Biochemist: The target is the REM-1 domain of zebrafish serine/threonine-protein kinase N2: DTPKSETRMSTNSNRLAALKKQADIELKVKQGAEDMIQMYSNGSSKDRKLLAAAQQMLQDSKTKIEFIRMQILKASQTSEI

The starting antibody Fv, numbered sequentially along each chain, is: VH: QVQLQESGPGLVKPSETLSLTCTVSGFSIGEAVLHWVRQAPGKGLEWLGVIFFKGLTHYNTPFTSRLTISVDTSKNQFSLKLSSVTAADTAVYYCARQRHGALDHWGQGTLVTVSS VL: EIVLTQSPDFQSVTPKEKVTITCRASQSVSSNLHWYQQKPDQSPKLLIKHASTLQSGIPSRFSGSGSGTDFTLTINSLEAEDAATYYCQQNNSVPLTFGQGTKLEIK

Backbone model:
Amino acid sequence: DTPKSETRMSTNSNRLAALKKQADIELKVKQGAEDMIQMYSNGSSKDRKLLAAAQQMLQDSKTKIEFIRMQILKASQTSEI
Amino acid sequence: QVQLQESGPGLVKPSETLSLTCTVSGFSIGEAVLHWVRQAPGKGLEWLGVIFFKGLTHYNTPFTSRLTISVDTSKNQFSLKLSSVTAADTAVYYCARQRHGALDHWGQGTLVTVSS
Amino acid sequence: EIVLTQSPDFQSVTPKEKVTITCRASQSVSSNLHWYQQKPDQSPKLLIKHASTLQSGIPSRFSGSGSGTDFTLTINSLEAEDAATYYCQQNNSVPLTFGQGTKLEIK
């Protein structure tokens, strides 16, 4: 209820909005990687390097999403250090 | 709102390289799966290729030796280069965005004529 | 590559009629089949995704059905503005392919 308290709450609100936007973007990247994996999985053995690259992009995106969701949880609790 | 707009020269001489740019707005190219599709006058749609951001590409078989698709994230643009063109490459060229497996937004298209 | 064969190539139709367009895939595409409408001098517009899901903003007179190799686009009560060429397209595997198109004309 002090000016500092209101500023911290506003900063957490902005950070939460930015994190949710980042999560939305990364979910679209993940979906794109899943689409590419599906299309390459039905292709010839010639596409194995491309399939492996798409699988790596998917794994990287999953890791980023998990990290962002953890940051959202912390920001939502407003009890970060 | 989502928009895609093709640009480039409308006339290209045989044996030269056709070069087009698609400028996108309303979404970040870094989150997108993007395609080039063409349509010869009076004909159907022909898929040319796809780029997943960061350069993962696949080109339709007839074009593997002539086609390059690339992305410039700083300009929110992606481009097509098709080398060694002939009259058979005369077509309307579209860029399109893929979401949930489907091409949900298309540019207005640009006619490229290959002629002496 | 997967060949998509549409039927019919052309159809002259009366307003308010039910119209059916079919698309047959040379091998299974599961539900990875999409329908587009292209009016003269315009770019294609997505109508139906994943065989049966209506794209946002598309009138409910449009519907799609099928899976595997046999797919249908239905217009339940044709309107004059539906005169266009319709394409099916698969993204089950690269290369992506389109059907040859079905042109609908108004009688």

Structural biologist: All structures and binding changes here are computational predictions, not observations.

Biochemist: The first step changes heavy-chain glutamine 98 to histidine, light-chain asparagine 91 to tyrosine and light-chain asparagine 92 to lysine. What happens?

Structural biologist: Gln98 hydrogen-bonds to target Asp35, while the asparagines make backbone hydrogen bonds with target Gln38 and Asn42. The predicted effect is negative. The variant cannot be placed reliably, so the cause is unclear.

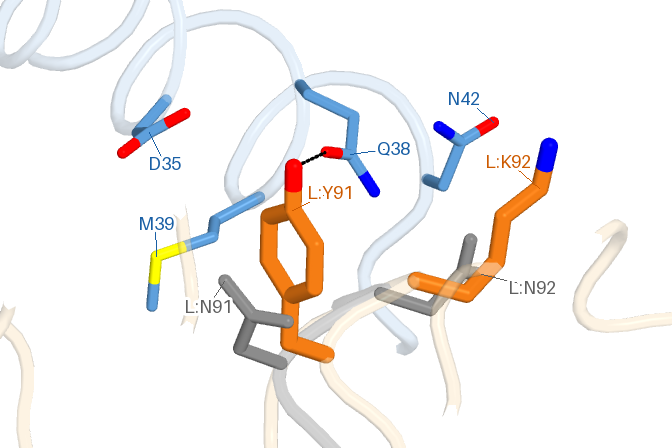
Light-chain asparagine 91 to tyrosine and asparagine 92 to lysine (old gray, new orange), with target Asp35, Gln38, Met39 and Asn42 (blue). The close-ups each come from a single predicted structure, whose polar contacts are dashed; some don't hold up in repeat predictions, and the text doesn't count them.

Biochemist: What about heavy-chain alanine 32 to serine and histidine 58 to asparagine?

Structural biologist: Ala32 has no lasting contact; His58 rests against target Tyr40. Predicted affinity is essentially unchanged. Asn58 keeps that contact and hydrogen-bonds to target Asp47, perhaps offset by a salt bridge lost elsewhere.

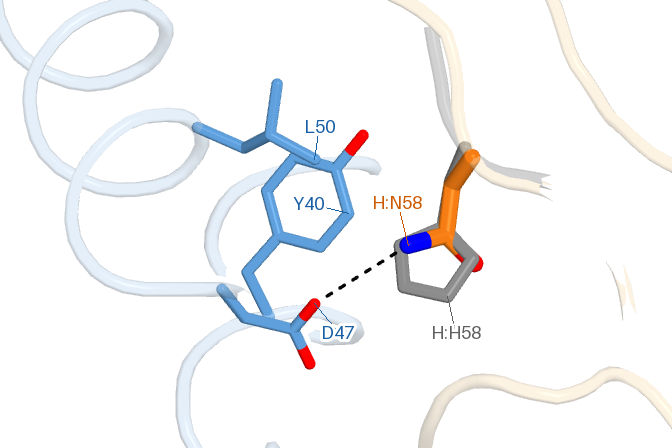
Heavy-chain histidine 58 to asparagine, with target Tyr40, Asp47 and Leu50.

Biochemist: And light-chain asparagine 32 to leucine with leucine 96 to phenylalanine?

Structural biologist: Asn32 hydrogen-bonds to target Gln38, and Leu96 touches target Met39. The modelled interaction gets weaker. No dependable structure emerges, though leucine's side chain cannot supply that hydrogen bond.

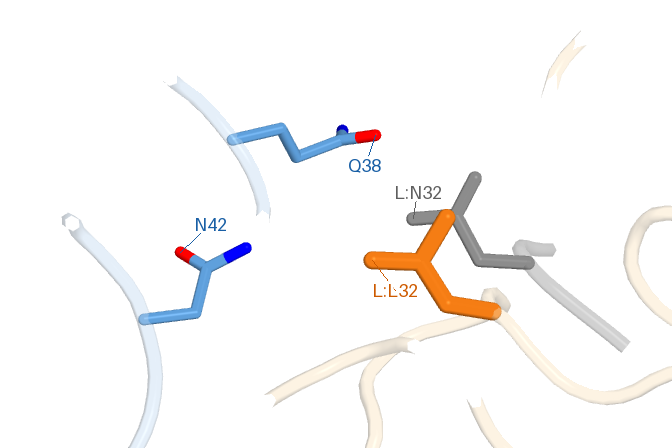
Light-chain asparagine 32 to leucine, with target Gln38 and Asn42.

Biochemist: Next come heavy-chain glutamate 31 to threonine and histidine 100 to arginine, plus light-chain asparagine 91 to serine.

Structural biologist: Glu31 forms a salt bridge with target Lys28; His100 and Asn91 hydrogen-bond to target Gln31 and Gln38. There is a slight predicted loss. Arg100 and Ser91 make backbone hydrogen bonds, while Thr31 meets target Ile25 and Val29. Losing the salt bridge and some light-chain packing may explain it.

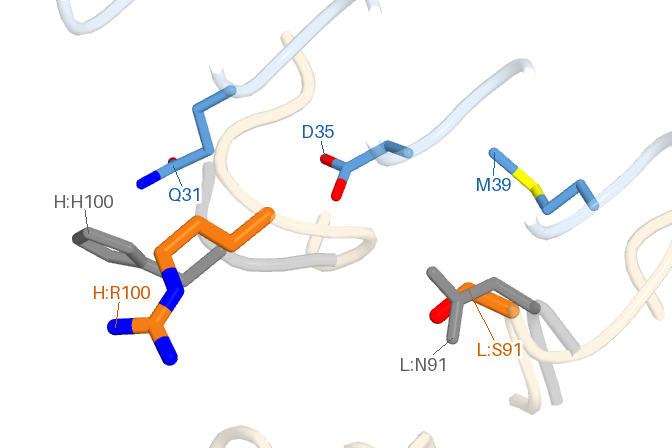
Heavy-chain histidine 100 to arginine and light-chain asparagine 91 to serine, with target Gln31, Asp35 and Met39.

Biochemist: How do heavy-chain histidine 58 to aspartate and arginine 99 to glutamine fare?

Structural biologist: His58 touches target Tyr40, and Arg99 lies against the likewise positive target Lys28. Predicted affinity increases, making this the working design. Asp58 hydrogen-bonds to Tyr40 and packs against it and target Leu50, despite the nearby negative target Asp47. Gln99 only grazes target Asp35. Either the new bond or reduced repulsion from Lys28 could contribute.

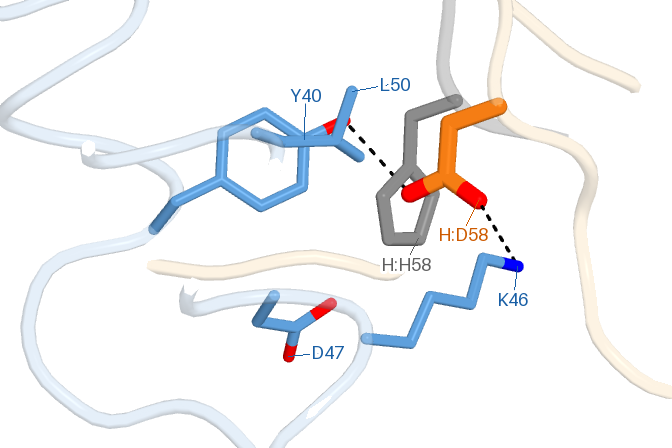
Heavy-chain histidine 58 to aspartate, with target Tyr40, Lys46, Asp47 and Leu50.

Biochemist: Then heavy-chain phenylalanine 52 to tyrosine and glutamine 99 to tyrosine, with light-chain leucine 96 to tyrosine?

Structural biologist: Phe52 contacts target Met36 and Tyr40, Gln99 brushes target Asp35, and Leu96 meets target Met39. Predicted affinity decreases. Tyr52 adds a hydrogen bond to Tyr40, Tyr99 reaches target Lys28 and Gln31, and Tyr96 keeps Met39. However, heavy-chain Asp58 loses its packing, possibly through crowding.

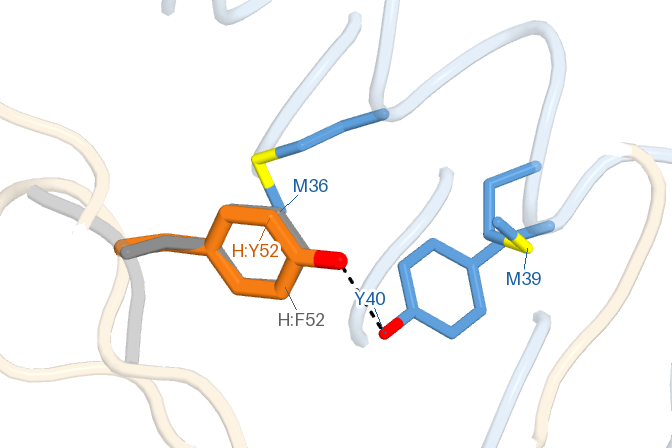
Heavy-chain phenylalanine 52 to tyrosine, with target Met36, Met39 and Tyr40.

Biochemist: What of heavy-chain phenylalanine 53 to proline and glutamine 99 to arginine?

Structural biologist: Phe53 sits against target Gly32 and Met57; Gln99 hardly reaches the target. A predicted gain makes this the working design. Pro53 retains Met57, while heavy-chain Arg99 and Glu31 regain packing against target Lys28. Proline may steady the loop, and the packing may outweigh charge repulsion.

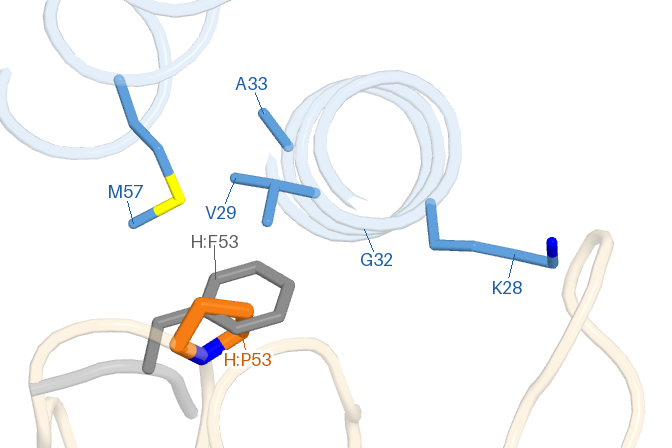
Heavy-chain phenylalanine 53 to proline, with target Val29, Gly32 and Met57.

Biochemist: Now heavy-chain alanine 102 to proline, with light-chain asparagine 32 to tyrosine and asparagine 91 to serine?

Structural biologist: Ala102 lacks steady contacts, Asn32 hydrogen-bonds to target Gln38, and Asn91 skims target Gln38 and Met39. The predicted effect is neutral. Tyr32 packs against target Asp35 and Gln38, while Pro102 and Ser91 make only glancing contact. The binder shifts, apparently trading comparable contacts.

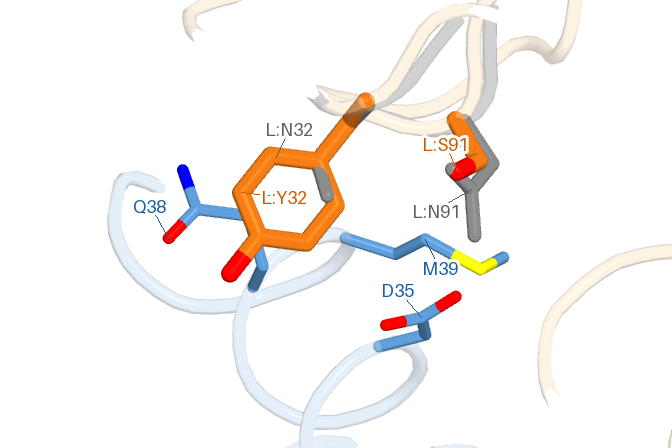
Light-chain asparagine 32 to tyrosine and asparagine 91 to serine, with target Asp35, Gln38 and Met39, the old binder overlaid on the new pose.

Biochemist: And heavy-chain proline 53 to alanine with arginine 99 to glutamine?

Structural biologist: They contact target Met57 and Lys28, respectively. The result is a predicted loss. Both replacements scarcely reach those partners, suggesting that the packing or proline's rigidity matters.

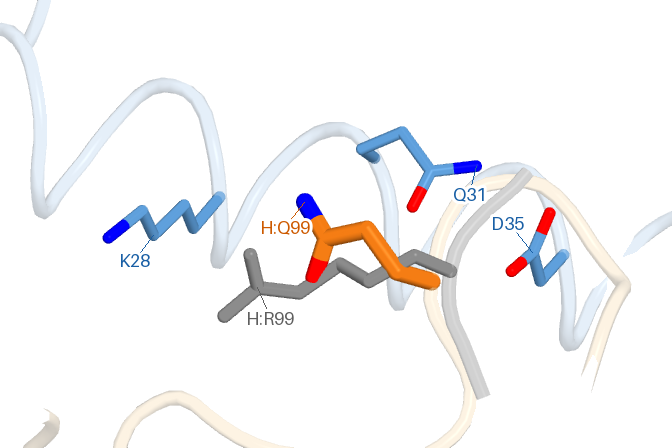
Heavy-chain arginine 99 to glutamine, with target Lys28, Gln31 and Asp35.

Biochemist: The next step takes heavy-chain glutamine 98 to methionine, with light-chain asparagine 32 to tyrosine and valine 94 to alanine.

Structural biologist: Gln98 and Asn32 hydrogen-bond to target Asp35 and Gln38; Val94 touches target Met39 and Tyr40. The modelled interaction gets slightly stronger, and all three substitutions enter the working design. Met98 packs against Asp35 and Met39, Tyr32 preserves the Gln38 bond, and Ala94 keeps valine's contacts while adding a backbone-to-backbone hydrogen bond with Met39. A closer fit around that hydrophobic residue may help.

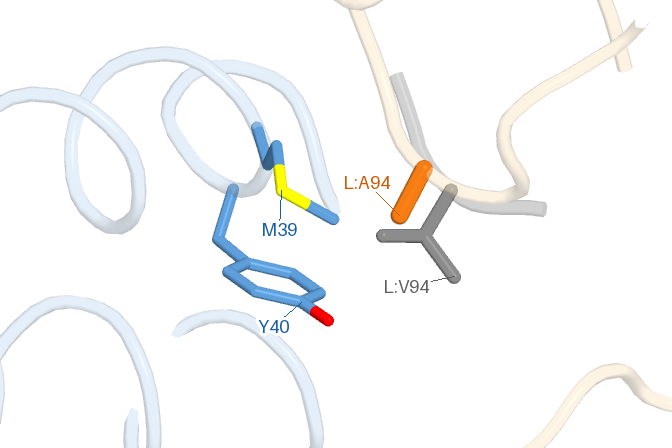
Light-chain valine 94 to alanine, with target Met39 and Tyr40.

Biochemist: What about heavy-chain phenylalanine 52 to asparagine, aspartate 58 to glycine and histidine 100 to arginine?

Structural biologist: Phe52 covers target Met36, Met39 and Tyr40. Asp58 engages target Tyr40, Leu50 and, by a salt bridge, Lys46. His100 hydrogen-bonds to target Gln31 and Asp35. Predicted affinity holds roughly level. Asn52 meets target Met57, Gly58 makes little contact, and Arg100 retains both partners. New packing by heavy-chain His35, Trp47 and Val50 may compensate.

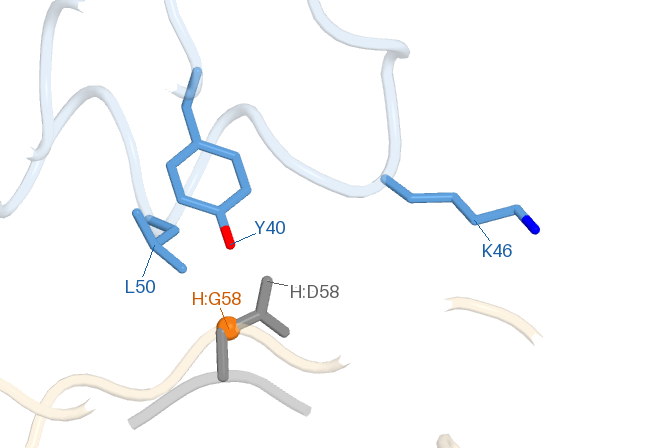
Heavy-chain aspartate 58 to glycine, with target Tyr40, Lys46 and Leu50.

Biochemist: And heavy-chain phenylalanine 52 to asparagine with histidine 100 to serine?

Structural biologist: Starting from those same Phe52 and His100 contacts, the predicted effect is negative. Asn52 touches target Met36 and Met57; Ser100 hydrogen-bonds to target Gln31 and Asp35 but loses the Gln31 packing. Shrinking both side chains may sacrifice too much contact.

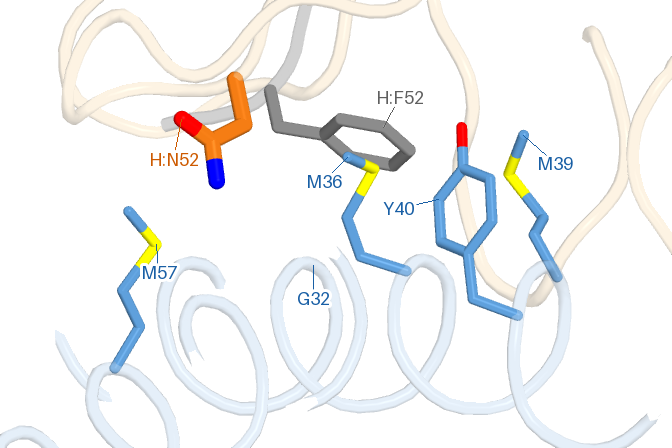
Heavy-chain phenylalanine 52 to asparagine, with target Met36, Met39, Tyr40 and Met57.

Biochemist: How about heavy-chain tyrosine 59 to tryptophan, with light-chain asparagine 91 to tyrosine and asparagine 92 to glutamine?

Structural biologist: Tyr59 grazes target Lys46, Asn91 skims target Gln38 and Met39, and Asn92 hydrogen-bonds to Gln38. The modelled interaction stays about the same. Trp59 remains peripheral and Gln92 keeps the bonds. Tyr91 packs against Gln38, perhaps balancing the hydrogen bond that light-chain Tyr32 loses.

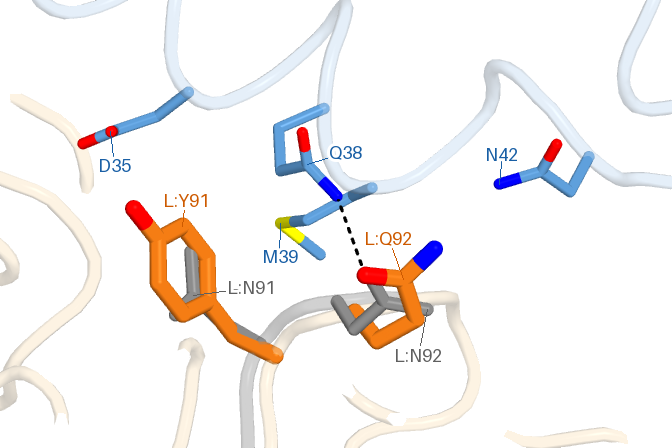
Light-chain asparagine 91 to tyrosine and asparagine 92 to glutamine, with target Gln38, Met39 and Asn42.

Biochemist: And heavy-chain aspartate 58 to tyrosine with light-chain alanine 94 to proline?

Structural biologist: Asp58 bonds with target Tyr40 and Lys46, and Ala94 with the backbone of target Met39. Predicted affinity decreases sharply. Tyr58 touches Tyr40 and hydrogen-bonds to target Asp47, and Pro94 touches target Met39 and Gly43, but the earlier bonds disappear. Since a variant with Gly58 is tolerated, tyrosine's bulk or proline's missing backbone hydrogen seems a likelier cause than losing aspartate alone.

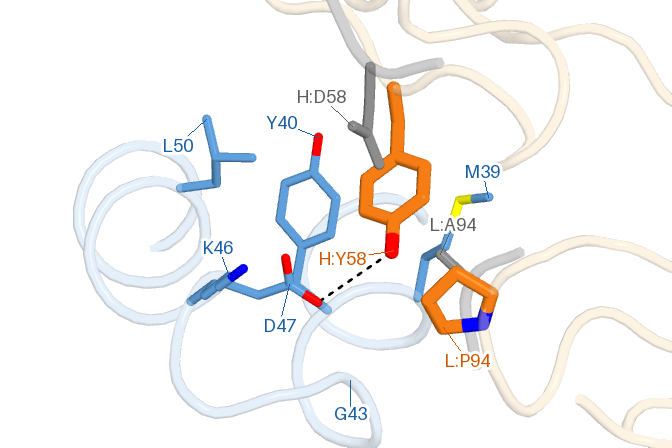
Heavy-chain aspartate 58 to tyrosine and light-chain alanine 94 to proline, with target Met39, Tyr40, Lys46 and Asp47.

Biochemist: Which design ranks highest overall?

Structural biologist: The working design with heavy-chain Pro53, Asp58 and Met98 and light-chain Tyr32 and Ala94, a large predicted gain over the start: VH: QVQLQESGPGLVKPSETLSLTCTVSGFSIGEAVLHWVRQAPGKGLEWLGVIFPKGLTDYNTPFTSRLTISVDTSKNQFSLKLSSVTAADTAVYYCARMRHGALDHWGQGTLVTVSS VL: EIVLTQSPDFQSVTPKEKVTITCRASQSVSSYLHWYQQKPDQSPKLLIKHASTLQSGIPSRFSGSGSGTDFTLTINSLEAEDAATYYCQQNNSAPLTFGQGTKLEIK

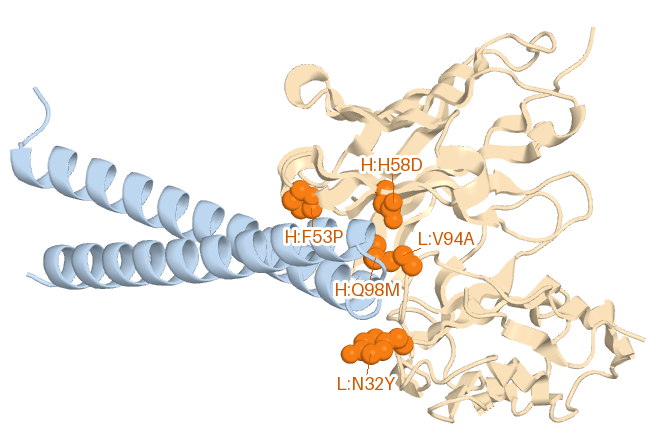
The final complex, target pale blue and binder pale orange, with side chains that differ from the start as orange spheres.

Biochemist: What does this target want from a binder?

Structural biologist: The predictions favor nonpolar packing against its helical Met36, Met39, Tyr40 and Met57, supplied by heavy-chain Phe52, Pro53, Leu56 and Met98 and light-chain Ala94 and Leu96. Around that patch, they favor polar partners: heavy-chain Asp58 for target Tyr40 and Lys46, heavy-chain His100 and Gly101 for target Gln31 and Asp35, and light-chain Tyr32 and Asn92 for target Gln38.

They disfavor combining a bulky heavy-chain residue 58 with proline at light-chain 94, or shrinking heavy-chain 52 and 100 together. Both variants with an aromatic residue at light-chain 96 also show predicted losses. Because the substitutions come in groups, their individual contributions remain inferences.